An arginine on a strand of the target, a GIY-YIG domain-containing protein, stood out at the binding site, offering both a positive charge and a long side chain to lie against. A nanobody (VHH) directed at this site was mutated stepwise, with each candidate built from the running best. All structures and outcomes were computed, so each verdict reflects a prediction and not a measured affinity.

Target sequence: MAHYAYLLRCADGTFYSGYTTDLQRRTAAHNSGHGAKYTRSRRPVVLVYYESFESKSEALKREAALKKRTHLQKQALADQFSRAESTSSSGSLK

Starting nanobody: EVQVVESGGGLVQPGGSLRLSCAASGFSSSLSIYAMGWYRQAPGNQHERVAIIFSGLPPEYPDSVKGRFTISRDNAKNTGYLQMNSLKSEDTAVYYCATALVSSGGILKWYWGQGTQVTVSS

The predicted pose of the binder on its target:
Amino acid sequence: MAHYAYLLRCADGTFYSGYTTDLQRRTAAHNSGHGAKYTRSRRPVVLVYYESFESKSEALKREAALKKRTHLQKQALADQFSRAESTSSSGSLK
Amino acid sequence: EVQVVESGGGLVQPGGSLRLSCAASGFSSSLSIYAMGWYRQAPGNQHERVAIIFSGLPPEYPDSVKGRFTISRDNAKNTGYLQMNSLKSEDTAVYYCATALVSSGGILKWYWGQGTQVTVSS
């Protein structure tokens, strides 16, 4: 079972970090107002970064580390992640 | 079929200007543009983001282009623009538009164009 540490970008441009075993369900919970107090007032939120782990303890350790990053550091993670996740261009849809 | 298409690249002298365009099309009305940005890559280098607009937020630029490059969007046309002024030889690169589409579930998908060459040469 995969365990995730993740970042959301909120509507005000700030980041929220969290832990989950289901990224899609957790992100939807945030956007429905059932996620966290911080994100409820800053909806919509968008999943912009995650890492997977085989153990919960490793994922929680990474989540704590993400919470301590500066705004610029979190943005750099999200930018590098977006390039790794999206290698396709409009031309690849031939 | 989602398409992201850049245009406006070319050859220009140092100190000159170019305006790049990025058109996003072919996506369903259930999706919206979350972000539109410009990235560049010169041979032997990693991609560098030079401008981005997240919907509802002010534009962001790295120091290397701040004050010289300006990003804008025309939401009605799903089109973004990069105005590049005071161009330097160091700005020579292939420029890519990247567009992030989002559903109501908050999951992004990024689409990249094929790139447009910008060459700054005396």

Residues are numbered sequentially along each chain, not by an antibody scheme, and all mutations belong to the binder. In the starting model, the arginine, target R9, lay against binder F54 and formed a salt bridge with binder E60. Binder Y34, V102 and L108 gathered around V46 on another target strand. Framework residues Y39, H47, R49 and W112 met the target's helical D79 and R83 and the loop beyond.

The first candidate, A100G+S103D+L108P, altered CDR3, where L108 rested on target V46 and the other two residues had no stable contact. What it produced, where the target was concerned, was much tighter predicted binding, and it became the running best. P108 touched target V46 and L47, and binder L57 gained target D12. Proline may have stiffened the loop against the strand, although no mutation was tested alone.

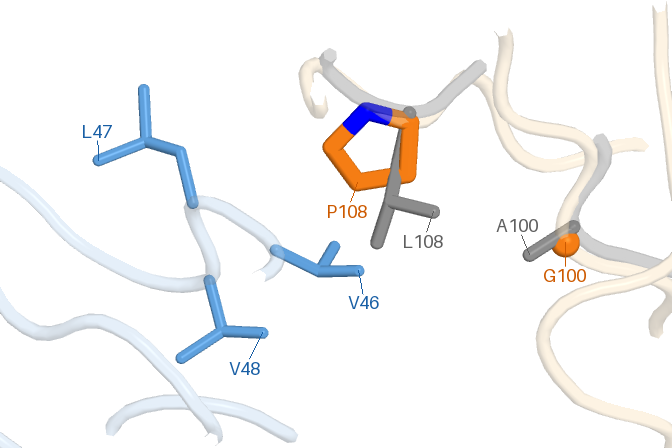
L108P and A100G near target V46, L47 and V48, with old side chains gray, new ones orange and target residues blue. Each close-up shows one of several predicted models, with close polar atoms joined by dashes; the text counts only contacts that most of the models share.

G106W+W110Q replaced a CDR3 glycine whose backbone hydrogen-bonded to that of target L47, and a tryptophan lying against target S82. When assessed, the binder was predicted to underperform the running best by far. It could not be placed reliably on the target. Crowding at 106 or loss of the ring at 110 could have been responsible.

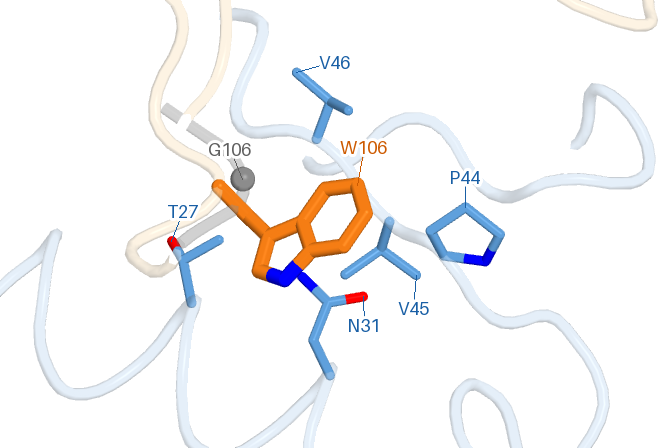
G106W beside target T27, N31 and P44 to V46.

In Y34V+G105L+W110S, the original CDR1 tyrosine hydrogen-bonded to target R9 and touched target V46, G105 grazed the target helix around T27, and W110 met target S82. Relative to the running best, predicted binding deteriorated sharply. No dependable complex emerged, so the removal of two interface rings remained only a plausible cause.

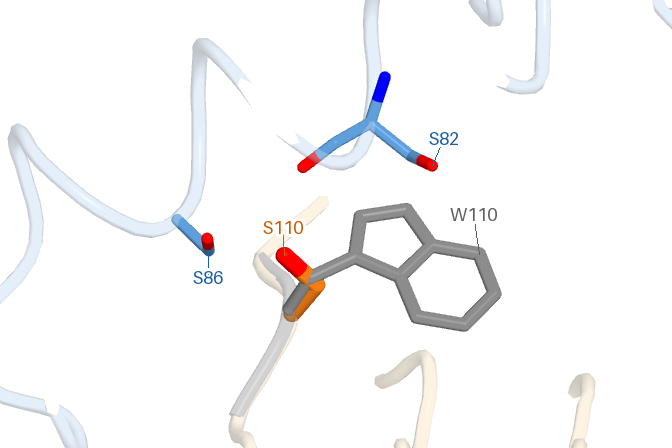
W110S, overlaid on the earlier design's pose, with target S82 and S86.

Y34M+F54G+G105Y changed both binder rings that touched target R9, along with the glycine skimming the target helix. The result was much weaker predicted binding. The binding mode became uncertain, perhaps because the arginine lost its aromatic partners, though added bulk at 105 could also have contributed.

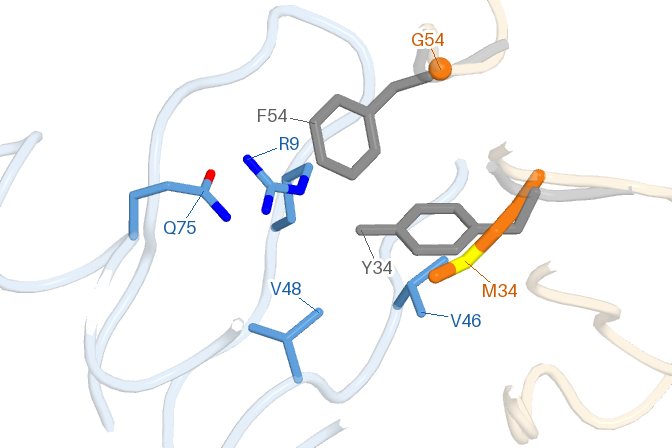
Y34M and F54G, overlaid on the earlier design's pose, with target R9, V46, V48 and Q75.

V102T+P108Y exchanged two CDR3 residues that leaned on target V46, the proline also reaching target L47. In the prediction, this binder fell far short of the running best. Its position on the target was unresolved. A polar threonine and a bulky tyrosine may have fitted the nonpolar patch poorly, but their effects were not separated.

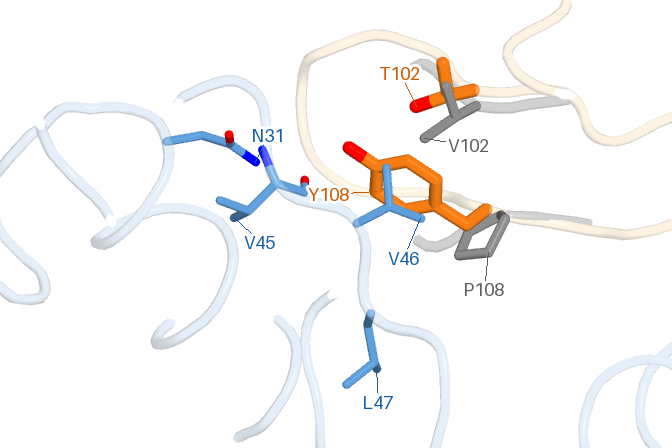
P108Y and V102T, overlaid on the earlier design's pose, with target N31 and V45 to L47.

W110Y exchanged one aromatic for another at the CDR3 position facing S82 in a target helix. Predicted binding improved relative to the running best, and the mutation was carried forward. Y110 kept target S82, added target S86 and made a backbone-to-backbone hydrogen bond with target T87, while binder Y34 gained target V48. The smaller ring probably let the segment following the helix settle closer.

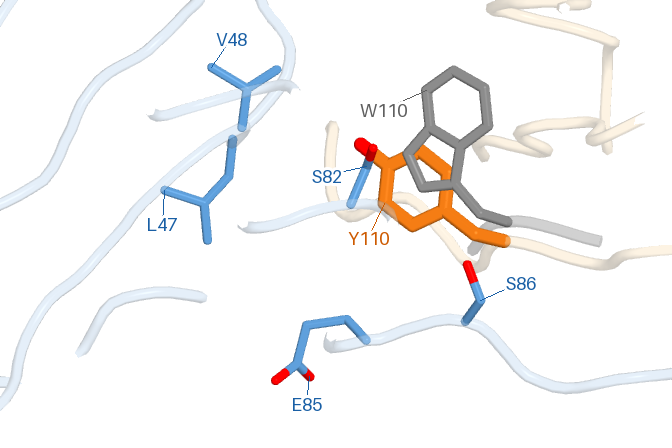
W110Y among target L47, V48, S82, E85 and S86.

F54W+I107F enlarged the CDR2 ring on target R9 and the CDR3 isoleucine contacting target Q24, T27 and L47. What the pair produced was far weaker predicted binding. W54 stayed on the arginine, F107 traded target T27 for L23, and binder E60 gained a hydrogen bond to target Q75. These contacts did not explain the decline.

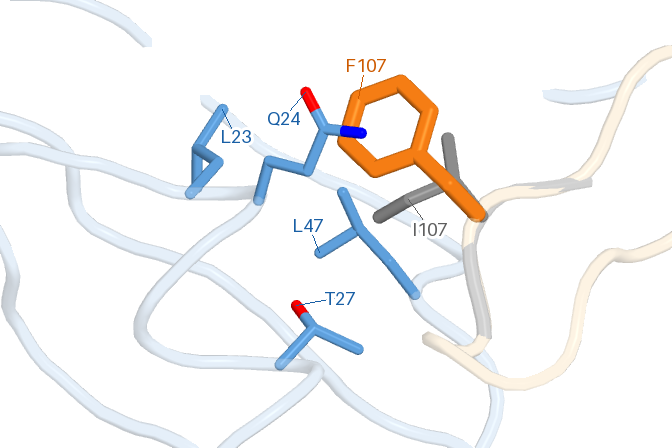
I107F with target L23, Q24, T27 and L47.

G106Y added a ring where glycine had offered only a backbone hydrogen bond to target L47. On assessment, the binder was predicted to perform about like the running best, and the mutation was not retained. Y106 preserved that bond and reached target N31, P44 and V46, while binder V102 lost target V46. The gain and loss may have cancelled.

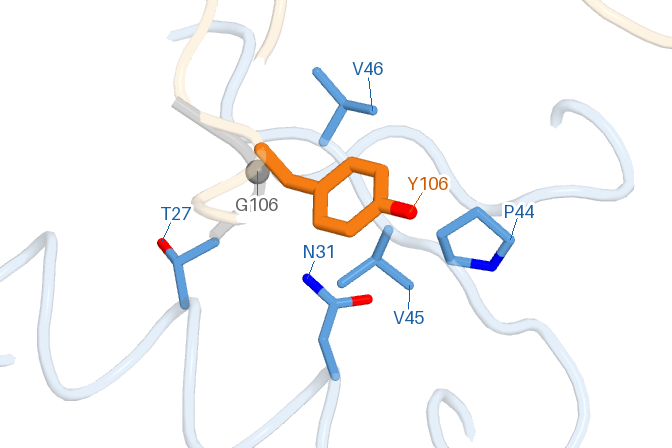
G106Y beside target T27, N31 and P44 to V46.

G106F put a ring without a hydroxyl on the same backbone-bonded position. Against the running best, computed binding deteriorated greatly. F106 made the contacts that tyrosine had, and binder V102 again left target V46. In addition, binder Y34 lost its hydrogen bond to target R9, which paired with binder E60, and binder H47 lost target L93. The hydroxyl apparently mattered, although the ring's own contacts did not show why.

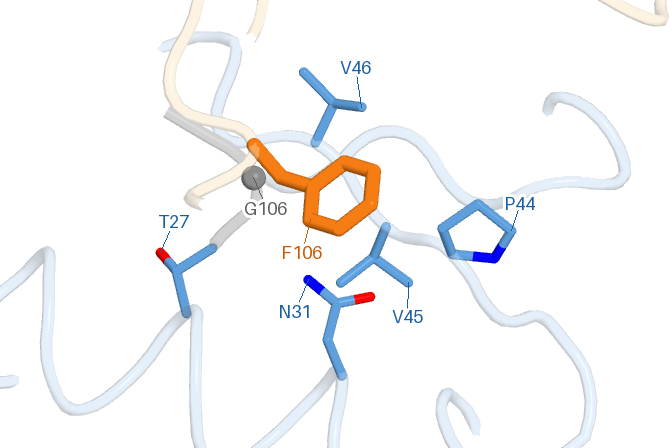
G106F beside target T27, N31 and P44 to V46.

Y110G removed the side chain lying along target S82 and S86, at a residue whose backbone bonded to target T87. This produced much weaker predicted binding. The model no longer settled on a trustworthy arrangement, suggesting that the interface depended on the ring's packing, on a backbone less flexible than glycine's, or on both.

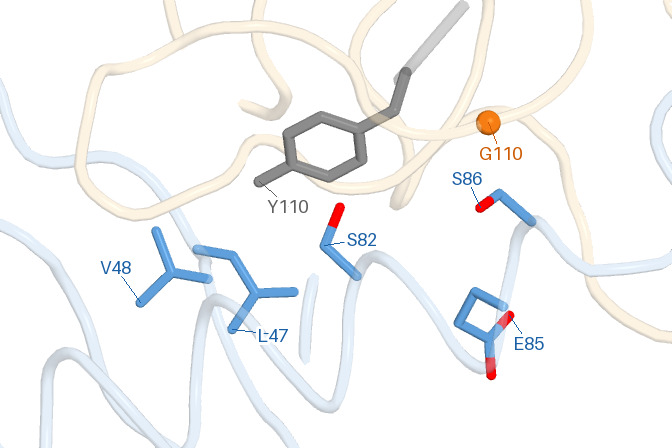
Y110G among target L47, V48, S82, E85 and S86.

F54Q substituted a flexible amide for the CDR2 ring against target R9. The binder was predicted to underperform the running best by a wide margin. Q54 only brushed the arginine, and binder Y34 lost both its hydrogen bond to that residue and its contact with target V48. The flat phenyl ring may have held the arginine in position for the tyrosine.

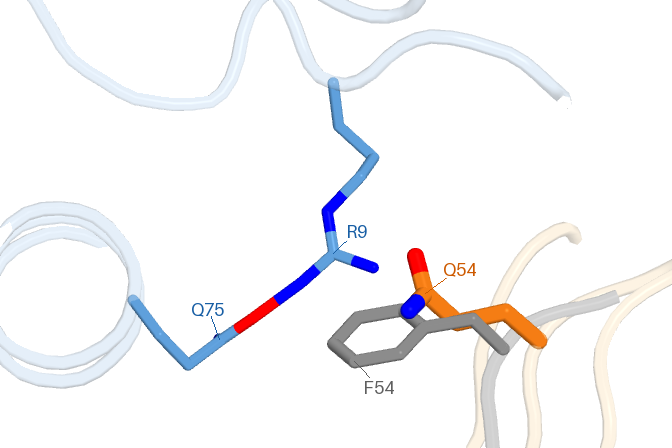
F54Q with target R9 and Q75.

D103S+P108A+Y110W restored two starting residues and replaced the proline. D103 had no lasting contact, P108 touched target V46 and L47, and Y110 engaged target S82, S86 and T87. Relative to the running best, modelled binding deteriorated markedly. A108 exchanged packing for a backbone hydrogen bond with target L47, W110 retained only target S82, and binder Y34 lost its bond to target R9. Undoing W110Y probably contributed, while the proline's share was unclear.

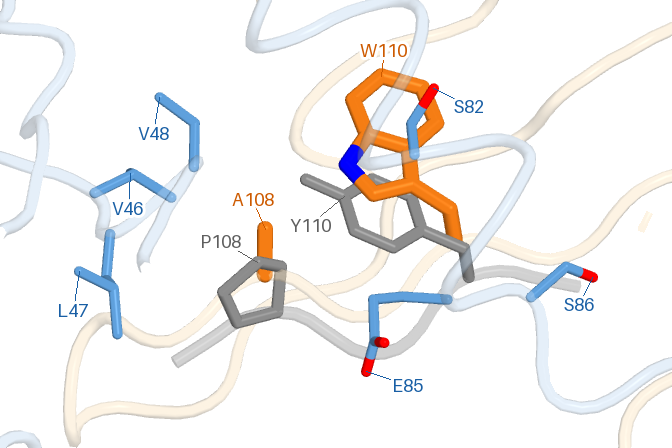
Y110W and P108A with target V46 to V48, S82, E85 and S86.

F54D+E60N placed an acid at the CDR2 position touching target R9 and neutralized a glutamate that by then had no persistent contact. What it produced was far weaker predicted binding. D54 formed a salt bridge with the arginine, but binder Y34 lost its hydrogen bond there. Charge pairing seemed a poor substitute for the ring, although an effect of E60N could not be excluded.

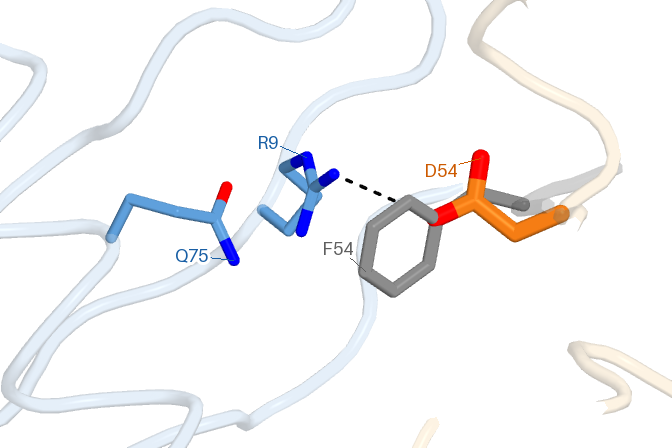
F54D with target R9 and Q75.

G105S+G106Y replaced adjacent CDR3 glycines, the first grazing target T27, A28 and N31 and the second bonded to the backbone of target L47. The binder was predicted to outperform the running best and took its place. Y106 kept the bond and again reached target N31, P44 and V46, while S105 only skimmed target T27. Binder Y39 gained target D79, whereas binder H47, V102 and I107 lost target L93, V46 and T27, respectively. Because G106Y alone had made little difference, serine appeared to tip the balance, possibly by restraining the loop around the tyrosine.

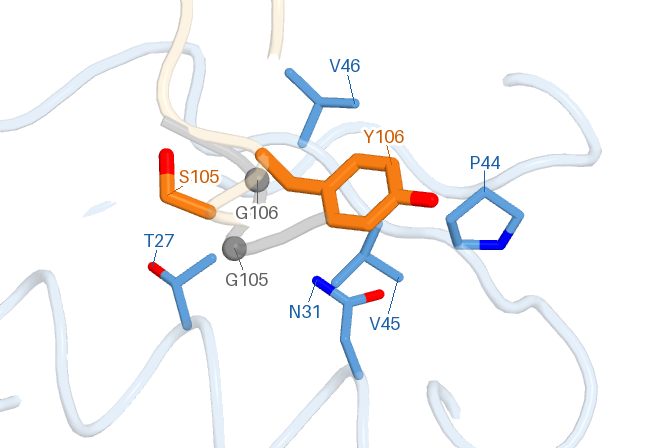
G106Y and G105S beside target T27, N31 and P44 to V46.

L57S+Y110T+Y111N introduced small polar residues. L57 in CDR2 had covered target D12 and G13, Y110 had met target S82 and S86, and Y111 had no regular partner. Compared with the running best, predicted binding deteriorated steeply. No reliable placement was found. Loss of the ring at 110 was a likely contributor, given the result for Y110G.

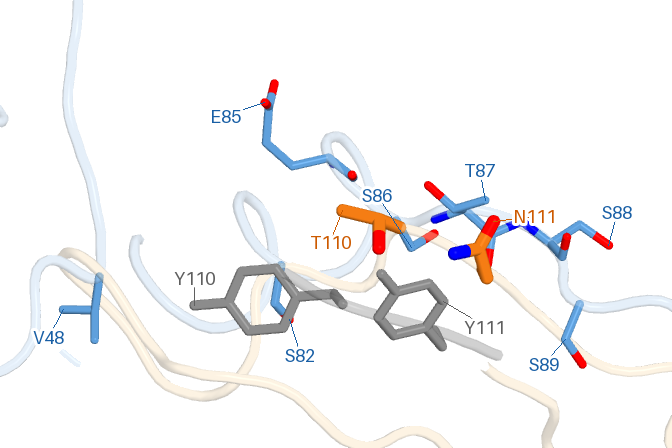
Y110T and Y111N, overlaid on the earlier design's pose, with target V48, S82 and E85 to S89.

Y106I put a branched aliphatic side chain in place of the ring spanning target N31, P44 and V46. It produced much weaker predicted binding. The complex could not be modelled with confidence. Isoleucine lacks the ring and hydroxyl, and its branching near the main chain may have disturbed the backbone pairing with target L47.

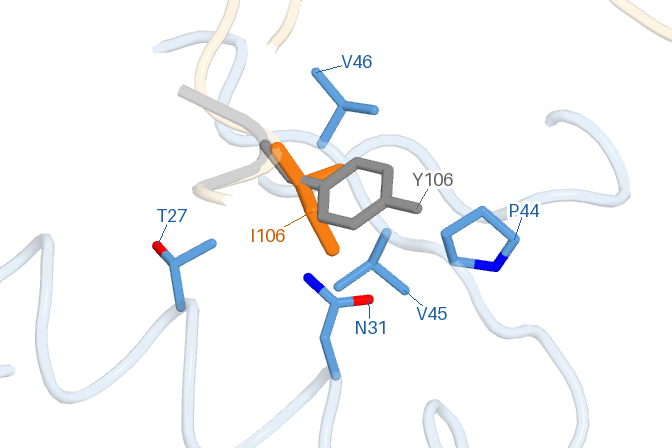
Y106I, overlaid on the earlier design's pose, with target T27, N31 and P44 to V46.

L57G+Y106G+I107Y removed the leucine on target D12 and G13 and the tyrosine on target N31, P44 and V46, and enlarged the isoleucine on target Q24 and L47. When assessed, the binder was predicted to trail the running best by far. G57 lost steady contact, G106 kept only its backbone bond, and Y107 added target L23. Among other shifts, binder Y34 lost its hydrogen bond to target R9 and binder Y110 left target S86. New CDR3 contacts apparently failed to offset the lost packing, though no single mutation could be blamed.

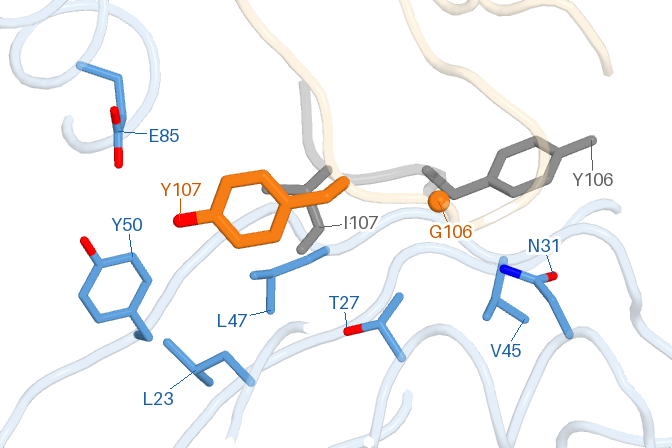
Y106G and I107Y with target L23, T27, N31, V45, L47, Y50 and E85.

The best design overall was the one completed by G105S+G106Y. It carried A100G+S103D+G105S+G106Y+L108P+W110Y, had a confidently modelled interface and was predicted to bind far better than the starting nanobody.

Final sequence: EVQVVESGGGLVQPGGSLRLSCAASGFSSSLSIYAMGWYRQAPGNQHERVAIIFSGLPPEYPDSVKGRFTISRDNAKNTGYLQMNSLKSEDTAVYYCATGLVDSSYIPKYYWGQGTQVTVSS

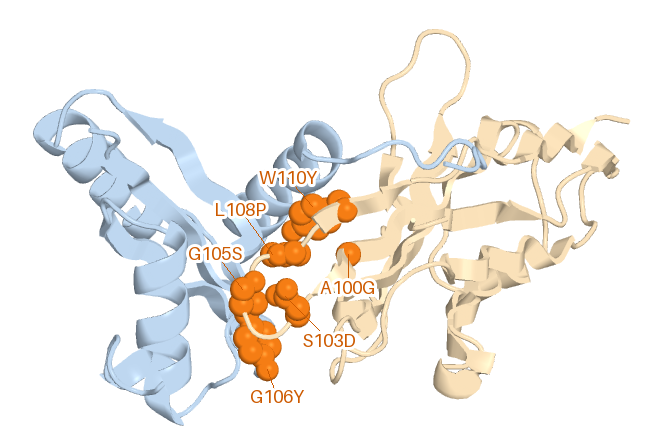
The whole final complex, with the target pale blue, the binder pale orange and side chains that differ from the start as orange spheres.

The predictions favored a binder that set particular aromatic residues against three parts of the target. At target R9, they favored phenylalanine at binder position 54 together with a hydrogen-bonding tyrosine at 34, with binder L57 covering nearby target D12 and G13. Along the target strand from V46 to V48, they favored a backbone hydrogen bond from binder position 106, best supplied by tyrosine with serine at 105, followed by compact nonpolar residues, isoleucine at 107 and proline at 108. At target S82 and S86, they preferred tyrosine to tryptophan at binder position 110. Framework Y39 and R49 bonded to target D79, and framework H47 and W112 lay against target R83, although none of these was varied.

The predictions disfavored glutamine at binder position 54, phenylalanine or isoleucine at 106 and glycine at 110, each tested alone. With less certainty, because the mutations came in combinations, they also disfavored small polar residues at 110, an acid or larger ring at 54, aromatics at 107, and replacement of binder Y34, L57 or P108. Extra bulk or a new salt bridge was no guarantee of better predicted binding, and every candidate seen to lose the hydrogen bond between binder Y34 and target R9 was predicted to fare far worse.